Nanobody mutants against ribonuclease VapC19

The target is ribonuclease VapC19 from the Terrabacteria group: MKLIDTTIAVDHLRGEPAAAVLLAELINNGEEIAASELVRFELLAGVRESELAALEAFFSAVVWTLVTEDIARIGGRLARRYRSSHRGIDDVDYLIAATAIVVDADLLTTNVRHFPMFPDLQPPY

The starting binder is a nanobody, numbered sequentially along its chain: QLQLVESGGGLVQAGGSMRLSCAASRNVRIDAMGWHRQAPGKQRELVAKIVMGYIFYADSVKGRFTISRDNTKNTVYLQMNSLKVEDTAVYYCAALIMRQNKFYWGQGTQVTVSS

Co-folded model of the target and the binder:
Amino acid sequence: MKLIDTTIAVDHLRGEPAAAVLLAELINNGEEIAASELVRFELLAGVRESELAALEAFFSAVVWTLVTEDIARIGGRLARRYRSSHRGIDDVDYLIAATAIVVDADLLTTNVRHFPMFPDLQPPY
Amino acid sequence: QLQLVESGGGLVQAGGSMRLSCAASRNVRIDAMGWHRQAPGKQRELVAKIVMGYIFYADSVKGRFTISRDNTKNTVYLQMNSLKVEDTAVYYCAALIMRQNKFYWGQGTQVTVSS
């Protein structure tokens, strides 16, 4: 299972070829593509009117994860651990990292500096 | 690079008990270990996990299954009691190396609960 964040989703919706290739390869290999409902929130908050139809098609292709008690507990501990040494990381990023840990998903993001708990994480493109 | 070796599966009567084991092939820091299962025609689901000192159980196994871990051996165990036919599945061990955000999976071991 792969967990995408908002950076991968936005790149796909805006026609970045590397995002399209990545998502197509995952589907062809039988990999599930998951995302947090927090990513759904961010996409809906930021979507252009002309992108709404593509956004809904994208939503139907993703396995959506709830922000559960377990995810909140882990996310809170990650935030306590890293906030003082890593400024500028949003609460959503900590909850996305916690989601990857709780559901056993490999995180895909272009914004790797926001995930100091994964210091060897590389962007997929 | 990390291999997970599962053992302990097999056939058991309903109401019986079984213990699964999973050992990591390397002495590396493993930040989480747990068990998933996949019944025929179903999606893979979490059974139990130990992560950052927390233990999580699926609702369907609470009170019947116990996860434990020996950190000195990088080995996780699943004690399964009061087994039901619906517990029949392939059980997969999973491990997280957090530094990499990399999840490693075992080959799976079949558990079959007969009535």
């Amino acid at each position: 299972m792969k967990l995408i964040d908002t950076t991968i989703a936005v790149d796909h919706l805006r026609g970045e070829p590397a995002a399209a290739v990545l998502l197509a390869e995952l589907i062809n290999n039988g990999e599930e593509i998951a995302a947090s409902e927090l990513v759904r929130f961010e996409l809906l908050a930021g979507v252009r009117e002309s992108e709404l139809a593509a956004l809904e098609a994208f939503f139907s292709a993703v396995v959506w994860t709830l922000v559960t008690e377990d995810i909140a507990r882990i996310g809170g501990r990650l935030a306590r651990r890293y906030r003082s040494s890593h400024r500028g990381i949003d609460d959503v990023d900590y909850l996305i990292a916690a989601t990857a840990i709780v559901v056993d998903a490999d995180l895909l993001t272009t914004n790797v500096r926001h995930f100091p708990m994964f210091p060897d994480l590389q962007p997929p493109y | 690079q990390l291999q997970l070796v599962e053992s302990g599966g097999g056939l058991v009567q309903a109401g019986g008990s079984m213990r699964l084991s999973c050992a990591a092939s390397r002495n590396v820091r493993i930040d989480a270990m747990g068990w998933h299962r996949q019944a025929p025609g179903k999606q893979r689901e979490l059974v139990a996990k130990i992560v950052m000192g927390y233990i999580f159980y699926a609702d369907s196994v609470k009170g019947r299954f116990t996860i434990s871990r020996d950190n000195t051996k990088n080995t996780v165990y699943l004690q399964m009691n009061s087994l039901k036919v619906e517990d029949t599945a392939v059980y997969y061990c999973a491990a997280l190396i957090m530094r990499q955000n990399k999840f490693y999976w075992g080959q799976g071991t079949q558990v079959t609960v007969s009535s």

All structures and binding outcomes described here are computed predictions, with no affinity measurements behind them.

The first mutant is p.Leu96Thr + p.Arg99Ile + p.Phe103Ser, all in CDR3. In the starting binder, Leu96 rests on target Ile101, and Phe103 on target Ile101, Asp104 and Ala105. Arg99 lies against target Pro119 and holds Asp120 through a salt bridge and a backbone hydrogen bond. If these mutations are introduced, binding is predicted to improve, and the mutant becomes the running best. Thr96 hydrogen-bonds to target Asp104, Ser103 makes a backbone hydrogen bond with target Asp106, and Ile99 keeps the backbone bond without the salt bridge. The new polar contacts may offset the losses, but no single mutation can be credited.

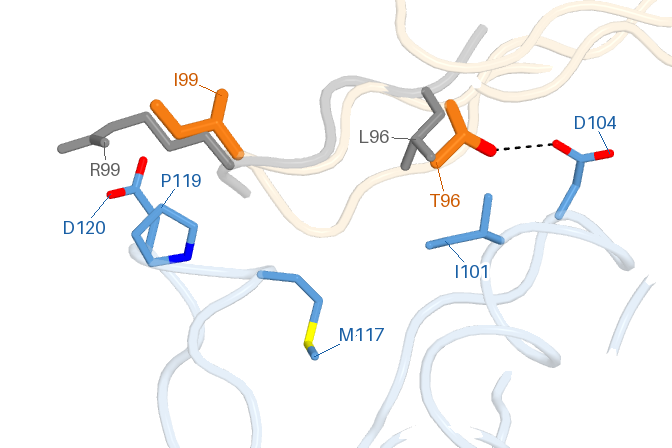
Binder mutations p.Arg99Ile and p.Leu96Thr, with old side chains in gray, new ones in orange, and target Ile101, Asp104, Pro119 and Asp120 in blue. Only one of the repeated predictions is pictured each time, with dashes for its possible hydrogen bonds; a bond that most other predictions lack is treated as absent in the text.

The mutation p.Lys49Phe replaces a CDR2 lysine that forms a salt bridge with target Asp104 and hydrogen-bonds to the backbone of target Ile101 and Val102. As for this mutant, the binder ends up binding far worse in the prediction. No reliable pose emerges, probably because a phenyl ring supplies neither the charge nor the hydrogen-bond donors that suit this cluster of oxygens.

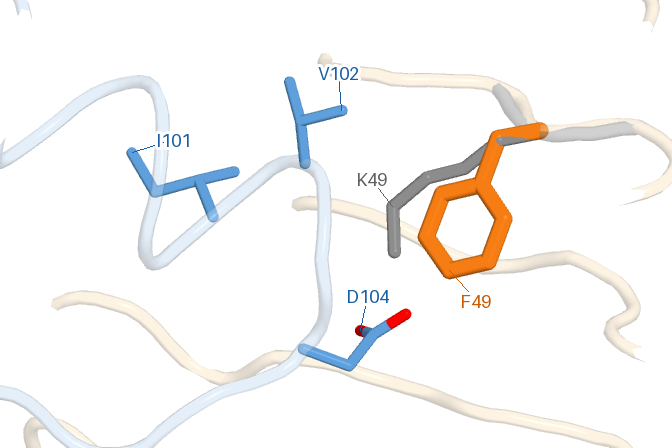
Binder mutation p.Lys49Phe, overlaid on the earlier pose, with target Ile101, Val102 and Asp104.

In CDR3, p.Met98Leu + p.Asn101Glu + p.Lys102Asn alters three contacting residues. Binder Met98 sits against target Ile101, Met117 and Phe118, Asn101 hydrogen-bonds to the backbone of target Leu107, and Lys102 pairs with target Asp106. If the binder takes on these mutations, its predicted engagement is severely impaired. The complex cannot be modelled with confidence. Adding an acid and removing a base near target Asp106 and Asp120 is a plausible cause, although the branched leucine may also fit poorly.

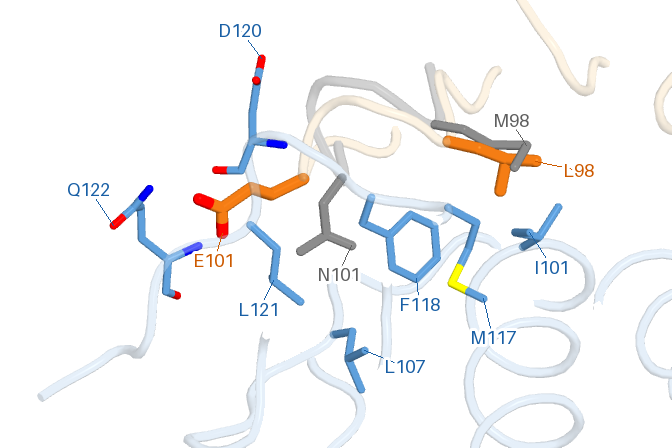
Binder mutations p.Met98Leu and p.Asn101Glu, overlaid on the earlier pose, with target Ile101, Leu107, Met117 and Phe118.

The mutant p.Ala94Tyr + p.Met98Tyr + p.Lys102Asn changes the same methionine and lysine, along with a CDR3 alanine that touches target Asp104. The bottom line on this combination is much poorer predicted binding. Its placement on the target is uncertain. The tyrosines may crowd the interface, and the salt bridge to target Asp106 is no longer possible.

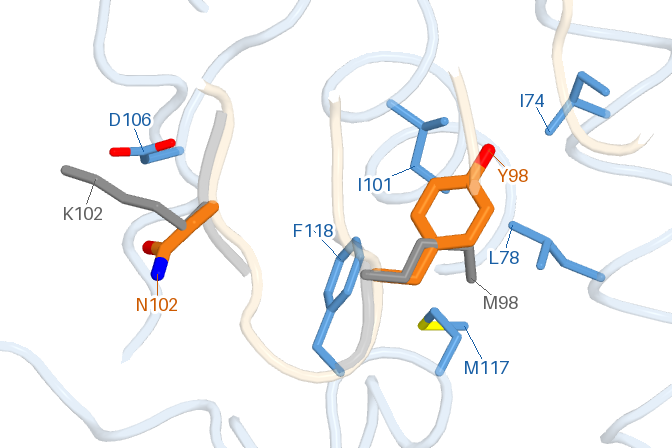
Binder mutations p.Met98Tyr and p.Lys102Asn, overlaid on the earlier pose, with target Ile101, Asp106, Met117 and Phe118.

The mutation p.Ser103Lys affects the CDR3 serine that touches target Asp104 and makes a backbone hydrogen bond with target Asp106. Under this mutation, computed affinity goes down sharply. There is no dependable pose, and the earlier contacts do not explain the result, since a lysine would seem to suit the nearby aspartates.

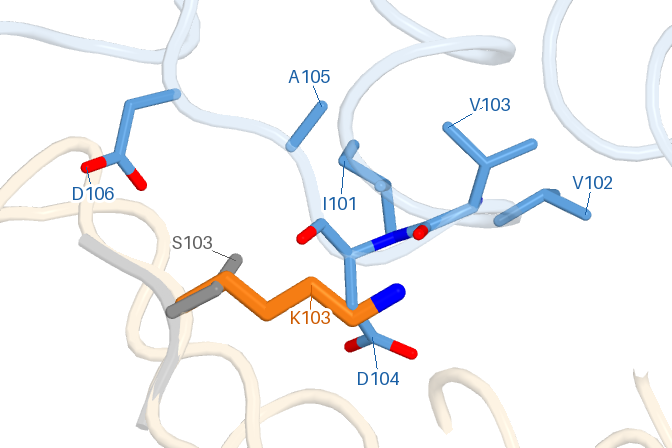
Binder mutation p.Ser103Lys, overlaid on the earlier pose, with target Ile101, Asp104, Ala105 and Asp106.

In CDR2, p.Val51Trp replaces a valine resting on Ile74 in a target helix. If tryptophan is introduced here, binding is expected to weaken greatly. The modelled binder has no well-defined position, which suggests that the space against the helix accepts a small hydrophobic group but not an indole ring.

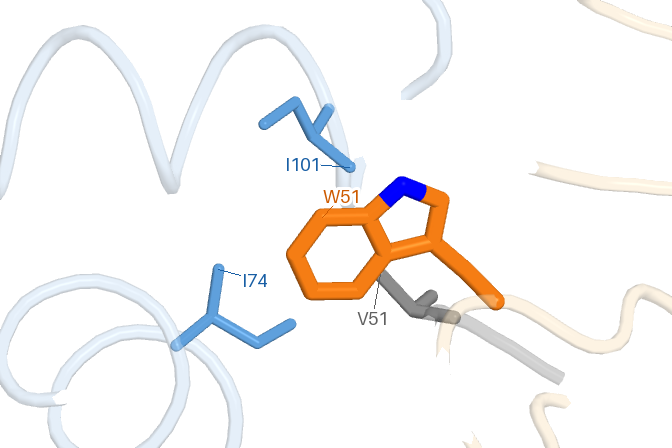
Binder mutation p.Val51Trp with target Ile74 and Ile101.

Also in CDR2, p.Phe56Ile replaces a ring lying against target Asp70 and Ile74. As for this mutation, the binder ends up with better predicted binding, and the mutant becomes the running best. Ile56 touches target Asp70 and Val102, while binder Val51 regains contact with target Ile101 and binder Tyr54 with target Ile74. The smaller side chain may let CDR2 settle more closely against the helices.

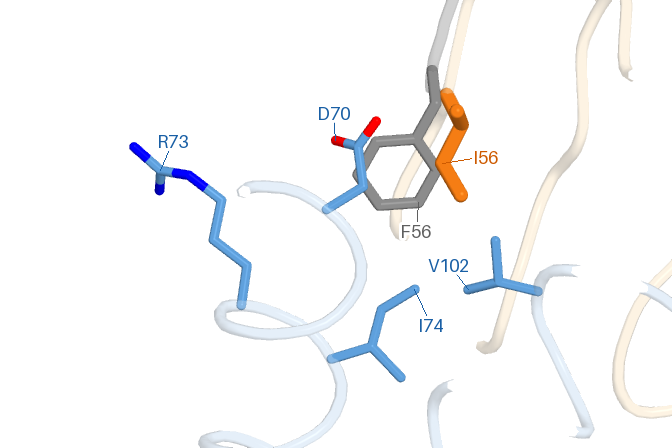
Binder mutation p.Phe56Ile with target Asp70, Arg73, Ile74 and Val102.

The mutation p.Asn101Met replaces a CDR3 asparagine that now hydrogen-bonds to the backbone of target Ala105 and Leu107 and touches Phe118. If the binder takes on this mutation, its engagement is predicted to be impaired. Met101 lies among target Ala100, Ile101, Leu107 and Phe118. In this background, the added nonpolar contact apparently does not repay the lost hydrogen bonds.

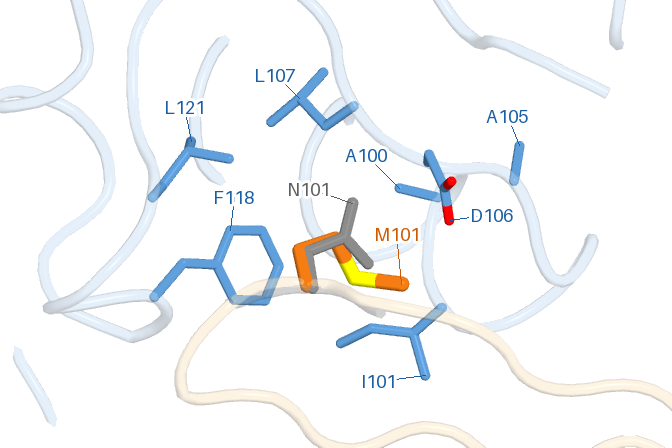
Binder mutation p.Asn101Met with target Ala100, Ile101, Ala105, Leu107 and Phe118.

The mutant p.Tyr54Leu + p.Met98Ile spans CDR2 and CDR3. Binder Tyr54 hydrogen-bonds to target Asp70 and lies along Arg73, Ile74 and Arg77, while binder Met98 meets target Ile101, Met117 and Phe118. The bottom line on this pair is far poorer computed binding. Leu54 retains only target Ile74 and Arg77, Ile98 no longer reaches target Met117, and binder Ile99 loses its backbone bond to target Asp120. Both loops seem to loosen, so the loss cannot be assigned to either mutation alone.

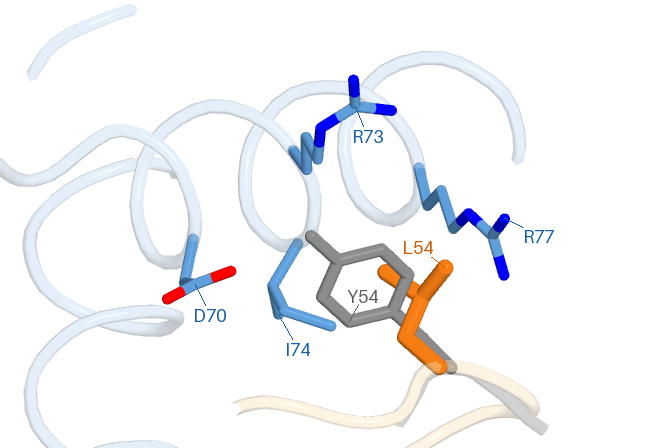
Binder mutation p.Tyr54Leu with target Asp70, Arg73, Ile74 and Arg77.

In p.Val51Tyr + p.Asn101Tyr, tyrosines replace the valine that touches target Ile74 and Ile101 and the asparagine bonded to the backbone of target Ala105 and Leu107. Under these mutations, predicted affinity goes down steeply. No trustworthy pose is obtained. Crowding at binder position 51 would agree with the tryptophan result, though Tyr101 may contribute.

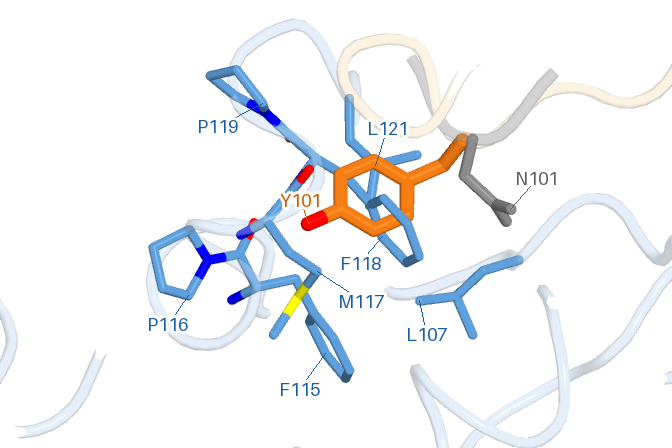
Binder mutation p.Asn101Tyr, overlaid on the earlier pose, with target Leu107, Met117, Phe118 and Leu121.

The mutant p.Tyr54Leu + p.Ile99Arg + p.Asn101Met changes the tyrosine bonded to target Asp70, the isoleucine on target Pro119 and the same asparagine. If these mutations are introduced, binding is predicted to stay about the same, and the running best is unchanged. Leu54 touches only target Arg73 and Arg77, and Met101 again trades hydrogen bonds for nonpolar contact. Arg99 restores the salt bridge to target Asp120 and adds backbone bonding to Leu121, which may compensate. The tolerance of Leu54 here suggests that Ile98 contributed to the earlier loss.

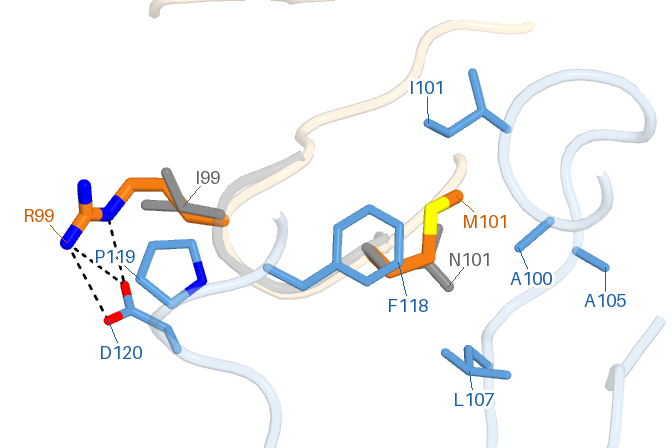
Binder mutations p.Asn101Met and p.Ile99Arg with target Ala100, Leu107, Phe118, Pro119 and Asp120.

The mutant p.Ala32Lys + p.Ile56Val + p.Ala94Ser involves all three CDRs. Binder Ala32 and Ala94 only graze target Ile101 and Asp104, respectively, and Ile56 contacts target Asp70 and Val102. As for this set, the binder ends up with far weaker modelled binding. Its orientation is unresolved. A long, charged lysine may be hard to accommodate beside target Ile101, but the subtler mutations are not tested separately.

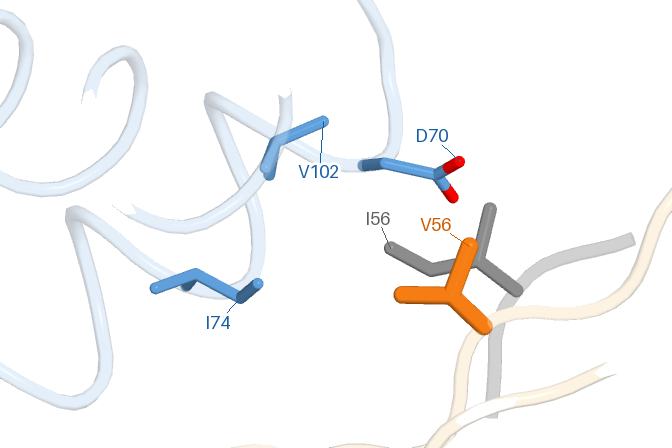
Binder mutation p.Ile56Val with target Asp70, Ile74 and Val102.

In CDR3, p.Ile99Glu + p.Gln100Glu replaces the isoleucine that touches target Pro119 and shares a backbone bond with Asp120, and a glutamine that brushes target Asp120 and Leu121. If the binder takes on both glutamates, its engagement is expected to be impaired. Glu99 still meets target Pro119 but loses the backbone bond, Glu100 makes no consistent contact, and binder Lys102 loses its salt bridge to target Asp106. Repulsion from target Asp120 is the likely reason.

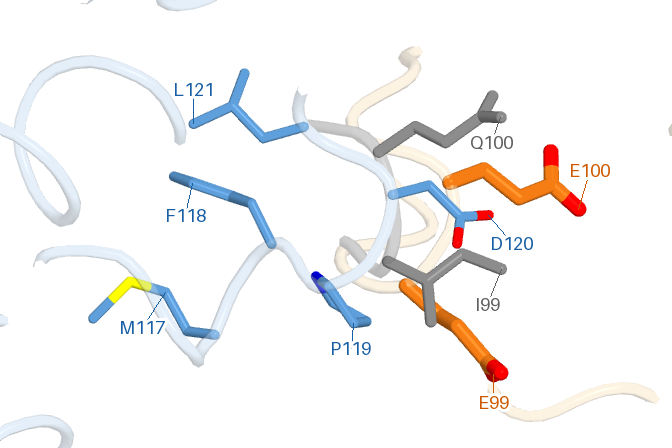
Binder mutations p.Ile99Glu and p.Gln100Glu with target Pro119, Asp120 and Leu121.

The mutant p.Thr96Leu + p.Asn101Met + p.Ser103Phe replaces three polar CDR3 residues. Thr96 hydrogen-bonds to target Asp104, Asn101 to the backbone of target Ala105 and Leu107, and Ser103 has a backbone bond with target Asp106. The bottom line on these mutations is improved predicted binding, and the mutant becomes the running best. Leu96 rests on target Ile101, Met101 on target Ala100 and Phe118, and Phe103 on target Asp104 and Ala105, while the salt bridge from binder Lys102 disappears. Because Met101 alone is unfavorable in the same background, restoring Leu96 and Phe103 makes the difference, perhaps by completing a continuous nonpolar surface.

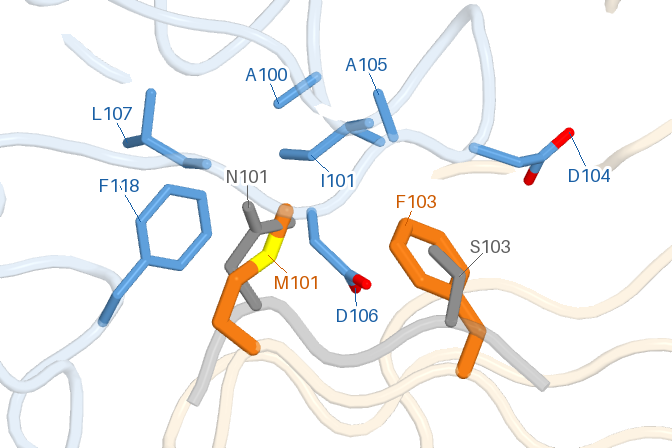
Binder mutations p.Asn101Met and p.Ser103Phe with target Ala100, Asp104, Ala105 and Phe118.

The mutation p.Ile99Phe again replaces the residue that lies on target Pro119 and bonds to the backbone of Asp120. Under this mutation, computed affinity goes down. Phe99 keeps those interactions and also presses against target Asp120, so lost contacts do not explain the decline. A large nonpolar ring may be a poor neighbor for the carboxylate.

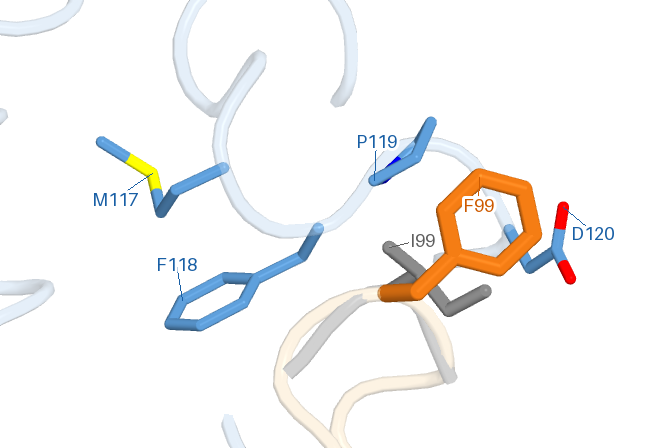
Binder mutation p.Ile99Phe with target Met117, Phe118, Pro119 and Asp120.

The mutant p.Lys49Val + p.Leu96Ala changes the CDR2 lysine paired with target Asp104 and the CDR3 leucine on target Ile101. If both mutations are introduced, binding is predicted to weaken drastically. The binder cannot be placed reliably. As with phenylalanine, valine cannot reproduce the lysine's polar bonds, and alanine may also leave a gap over target Ile101.

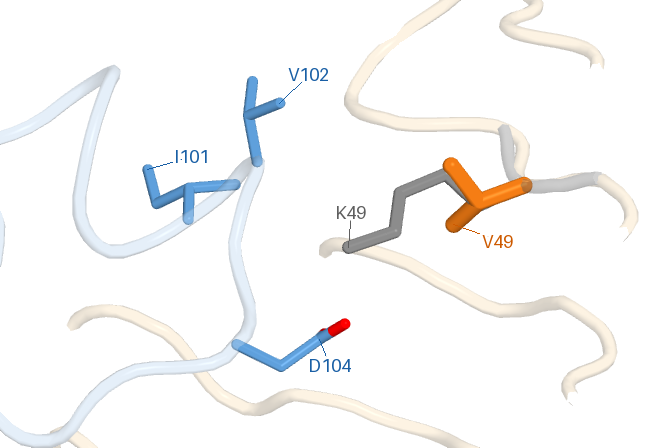
Binder mutation p.Lys49Val, overlaid on the earlier pose, with target Ile101, Val102 and Asp104.

In p.Lys49Leu + p.Met101Tyr, the same lysine changes together with the methionine that contacts target Ala100 and Phe118. As for this pair, the binder ends up binding much worse in the prediction. It adopts a different pose, in which Leu49 has no stable partner and Tyr101 hydrogen-bonds to target His12 amid Ile27, Ala57, Phe58 and Ala61. The shift more likely reflects a lost hold on the original site than a useful alternative.

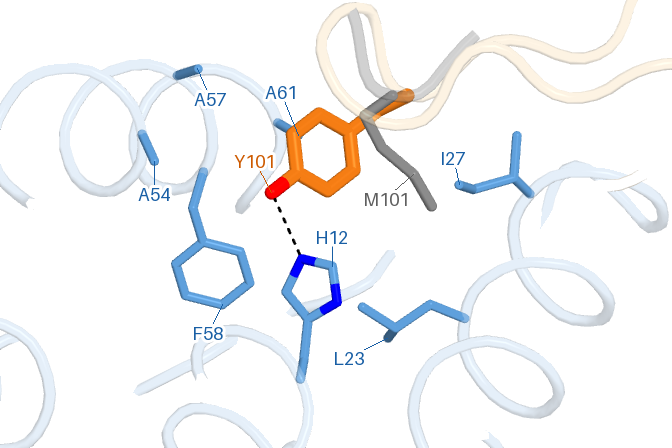
Binder mutation p.Met101Tyr, with the earlier binder overlaid on the mutant's pose, beside target His12, Ile27, Ala57, Phe58 and Ala61.

The mutant p.Tyr54Leu + p.Met98Ile + p.Phe103Arg replaces the tyrosine bonded to target Asp70, the methionine on target Ile101, Met117 and Phe118, and the phenylalanine on target Asp104 and Ala105. If the binder takes on this set, its modelled engagement is greatly impaired. No convincing pose results. The first two mutations are already unfavorable as a pair, so the effect of Arg103 is unclear, beyond its failure to rescue them.

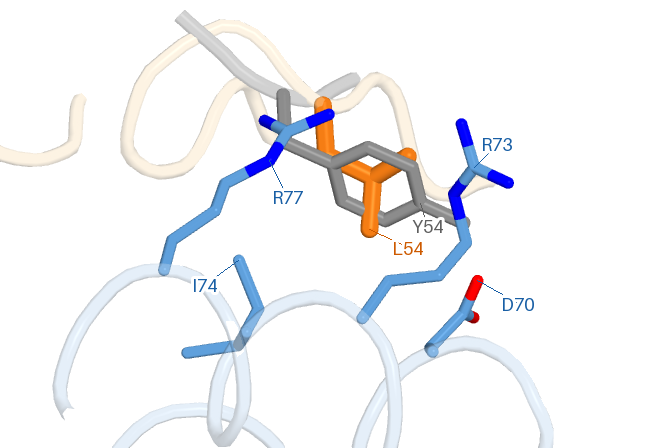
Binder mutation p.Tyr54Leu with target Asp70, Arg73, Ile74 and Arg77.

The mutant p.Ala32Ser + p.Ile99Arg changes a CDR1 alanine with no persistent target contact and the CDR3 isoleucine on target Pro119. The bottom line on this pair is improved predicted binding, and both mutations are kept. Ser32 likewise has no regular partner, whereas Arg99 retains the backbone bond to target Asp120 and adds a salt bridge to it. That charge pairing is a plausible explanation, although an indirect effect of Ser32 cannot be excluded.

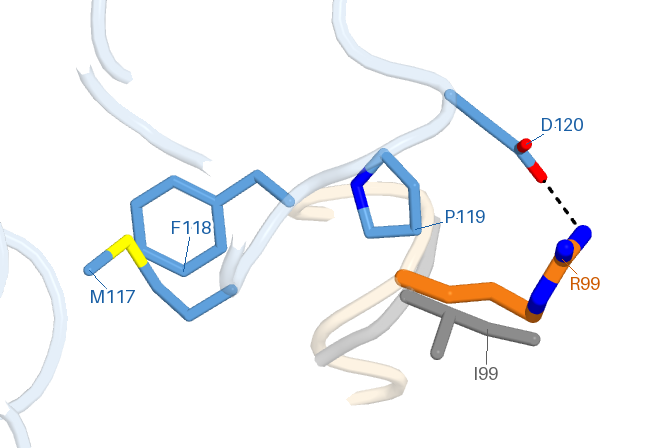
Binder mutation p.Ile99Arg with target Met117, Phe118, Pro119 and Asp120.

This mutant is the best of the series: QLQLVESGGGLVQAGGSMRLSCAASRNVRIDSMGWHRQAPGKQRELVAKIVMGYIIYADSVKGRFTISRDNTKNTVYLQMNSLKVEDTAVYYCAALIMRQMKFYWGQGTQVTVSS

It differs from the start by p.Ala32Ser + p.Phe56Ile + p.Asn101Met, as positions 96, 99 and 103 have returned to their starting residues. Its predicted binding is far better than that of the start, and its interface is modelled with confidence.

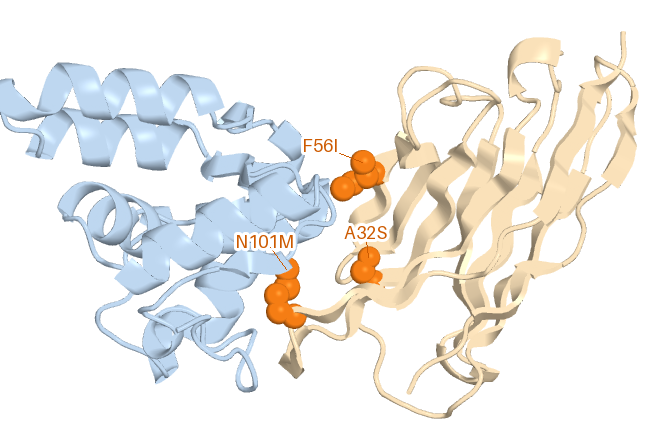
The whole final complex, with the target in pale blue, the binder in pale orange and the side chains that differ from the start as orange spheres.

Against VapC19, the predictions favor a binder that covers the nonpolar surface around target Ile74, Ile101 and Phe118 and gives the neighboring aspartates well-placed partners. Binder Lys49 meets target Asp104 and the adjacent backbone, with framework His36 also bonding to that aspartate, and every mutant lacking this lysine fares far worse. Binder Arg99 pairs with target Asp120 and Tyr54 with target Asp70, although both can be replaced in some combinations. Along the target helices, the preference is for compact aliphatic side chains, namely binder Val51 and Ile56. In CDR3 it is for a flexible methionine at 98, whose replacements are tested only alongside other mutations, and for Met101 when Leu96 and Phe103 accompany it.

The predictions disfavor large aromatic residues at binder position 51, phenylalanine at 99 and lysine at 103. Combinations that put glutamate at 99 to 101, tyrosine at 101 or lysine at 32 also fare poorly. Positive charge appears useful where it meets a particular target carboxylate, as at binder positions 49 and 99, but merely placing it near acidic residues is not enough.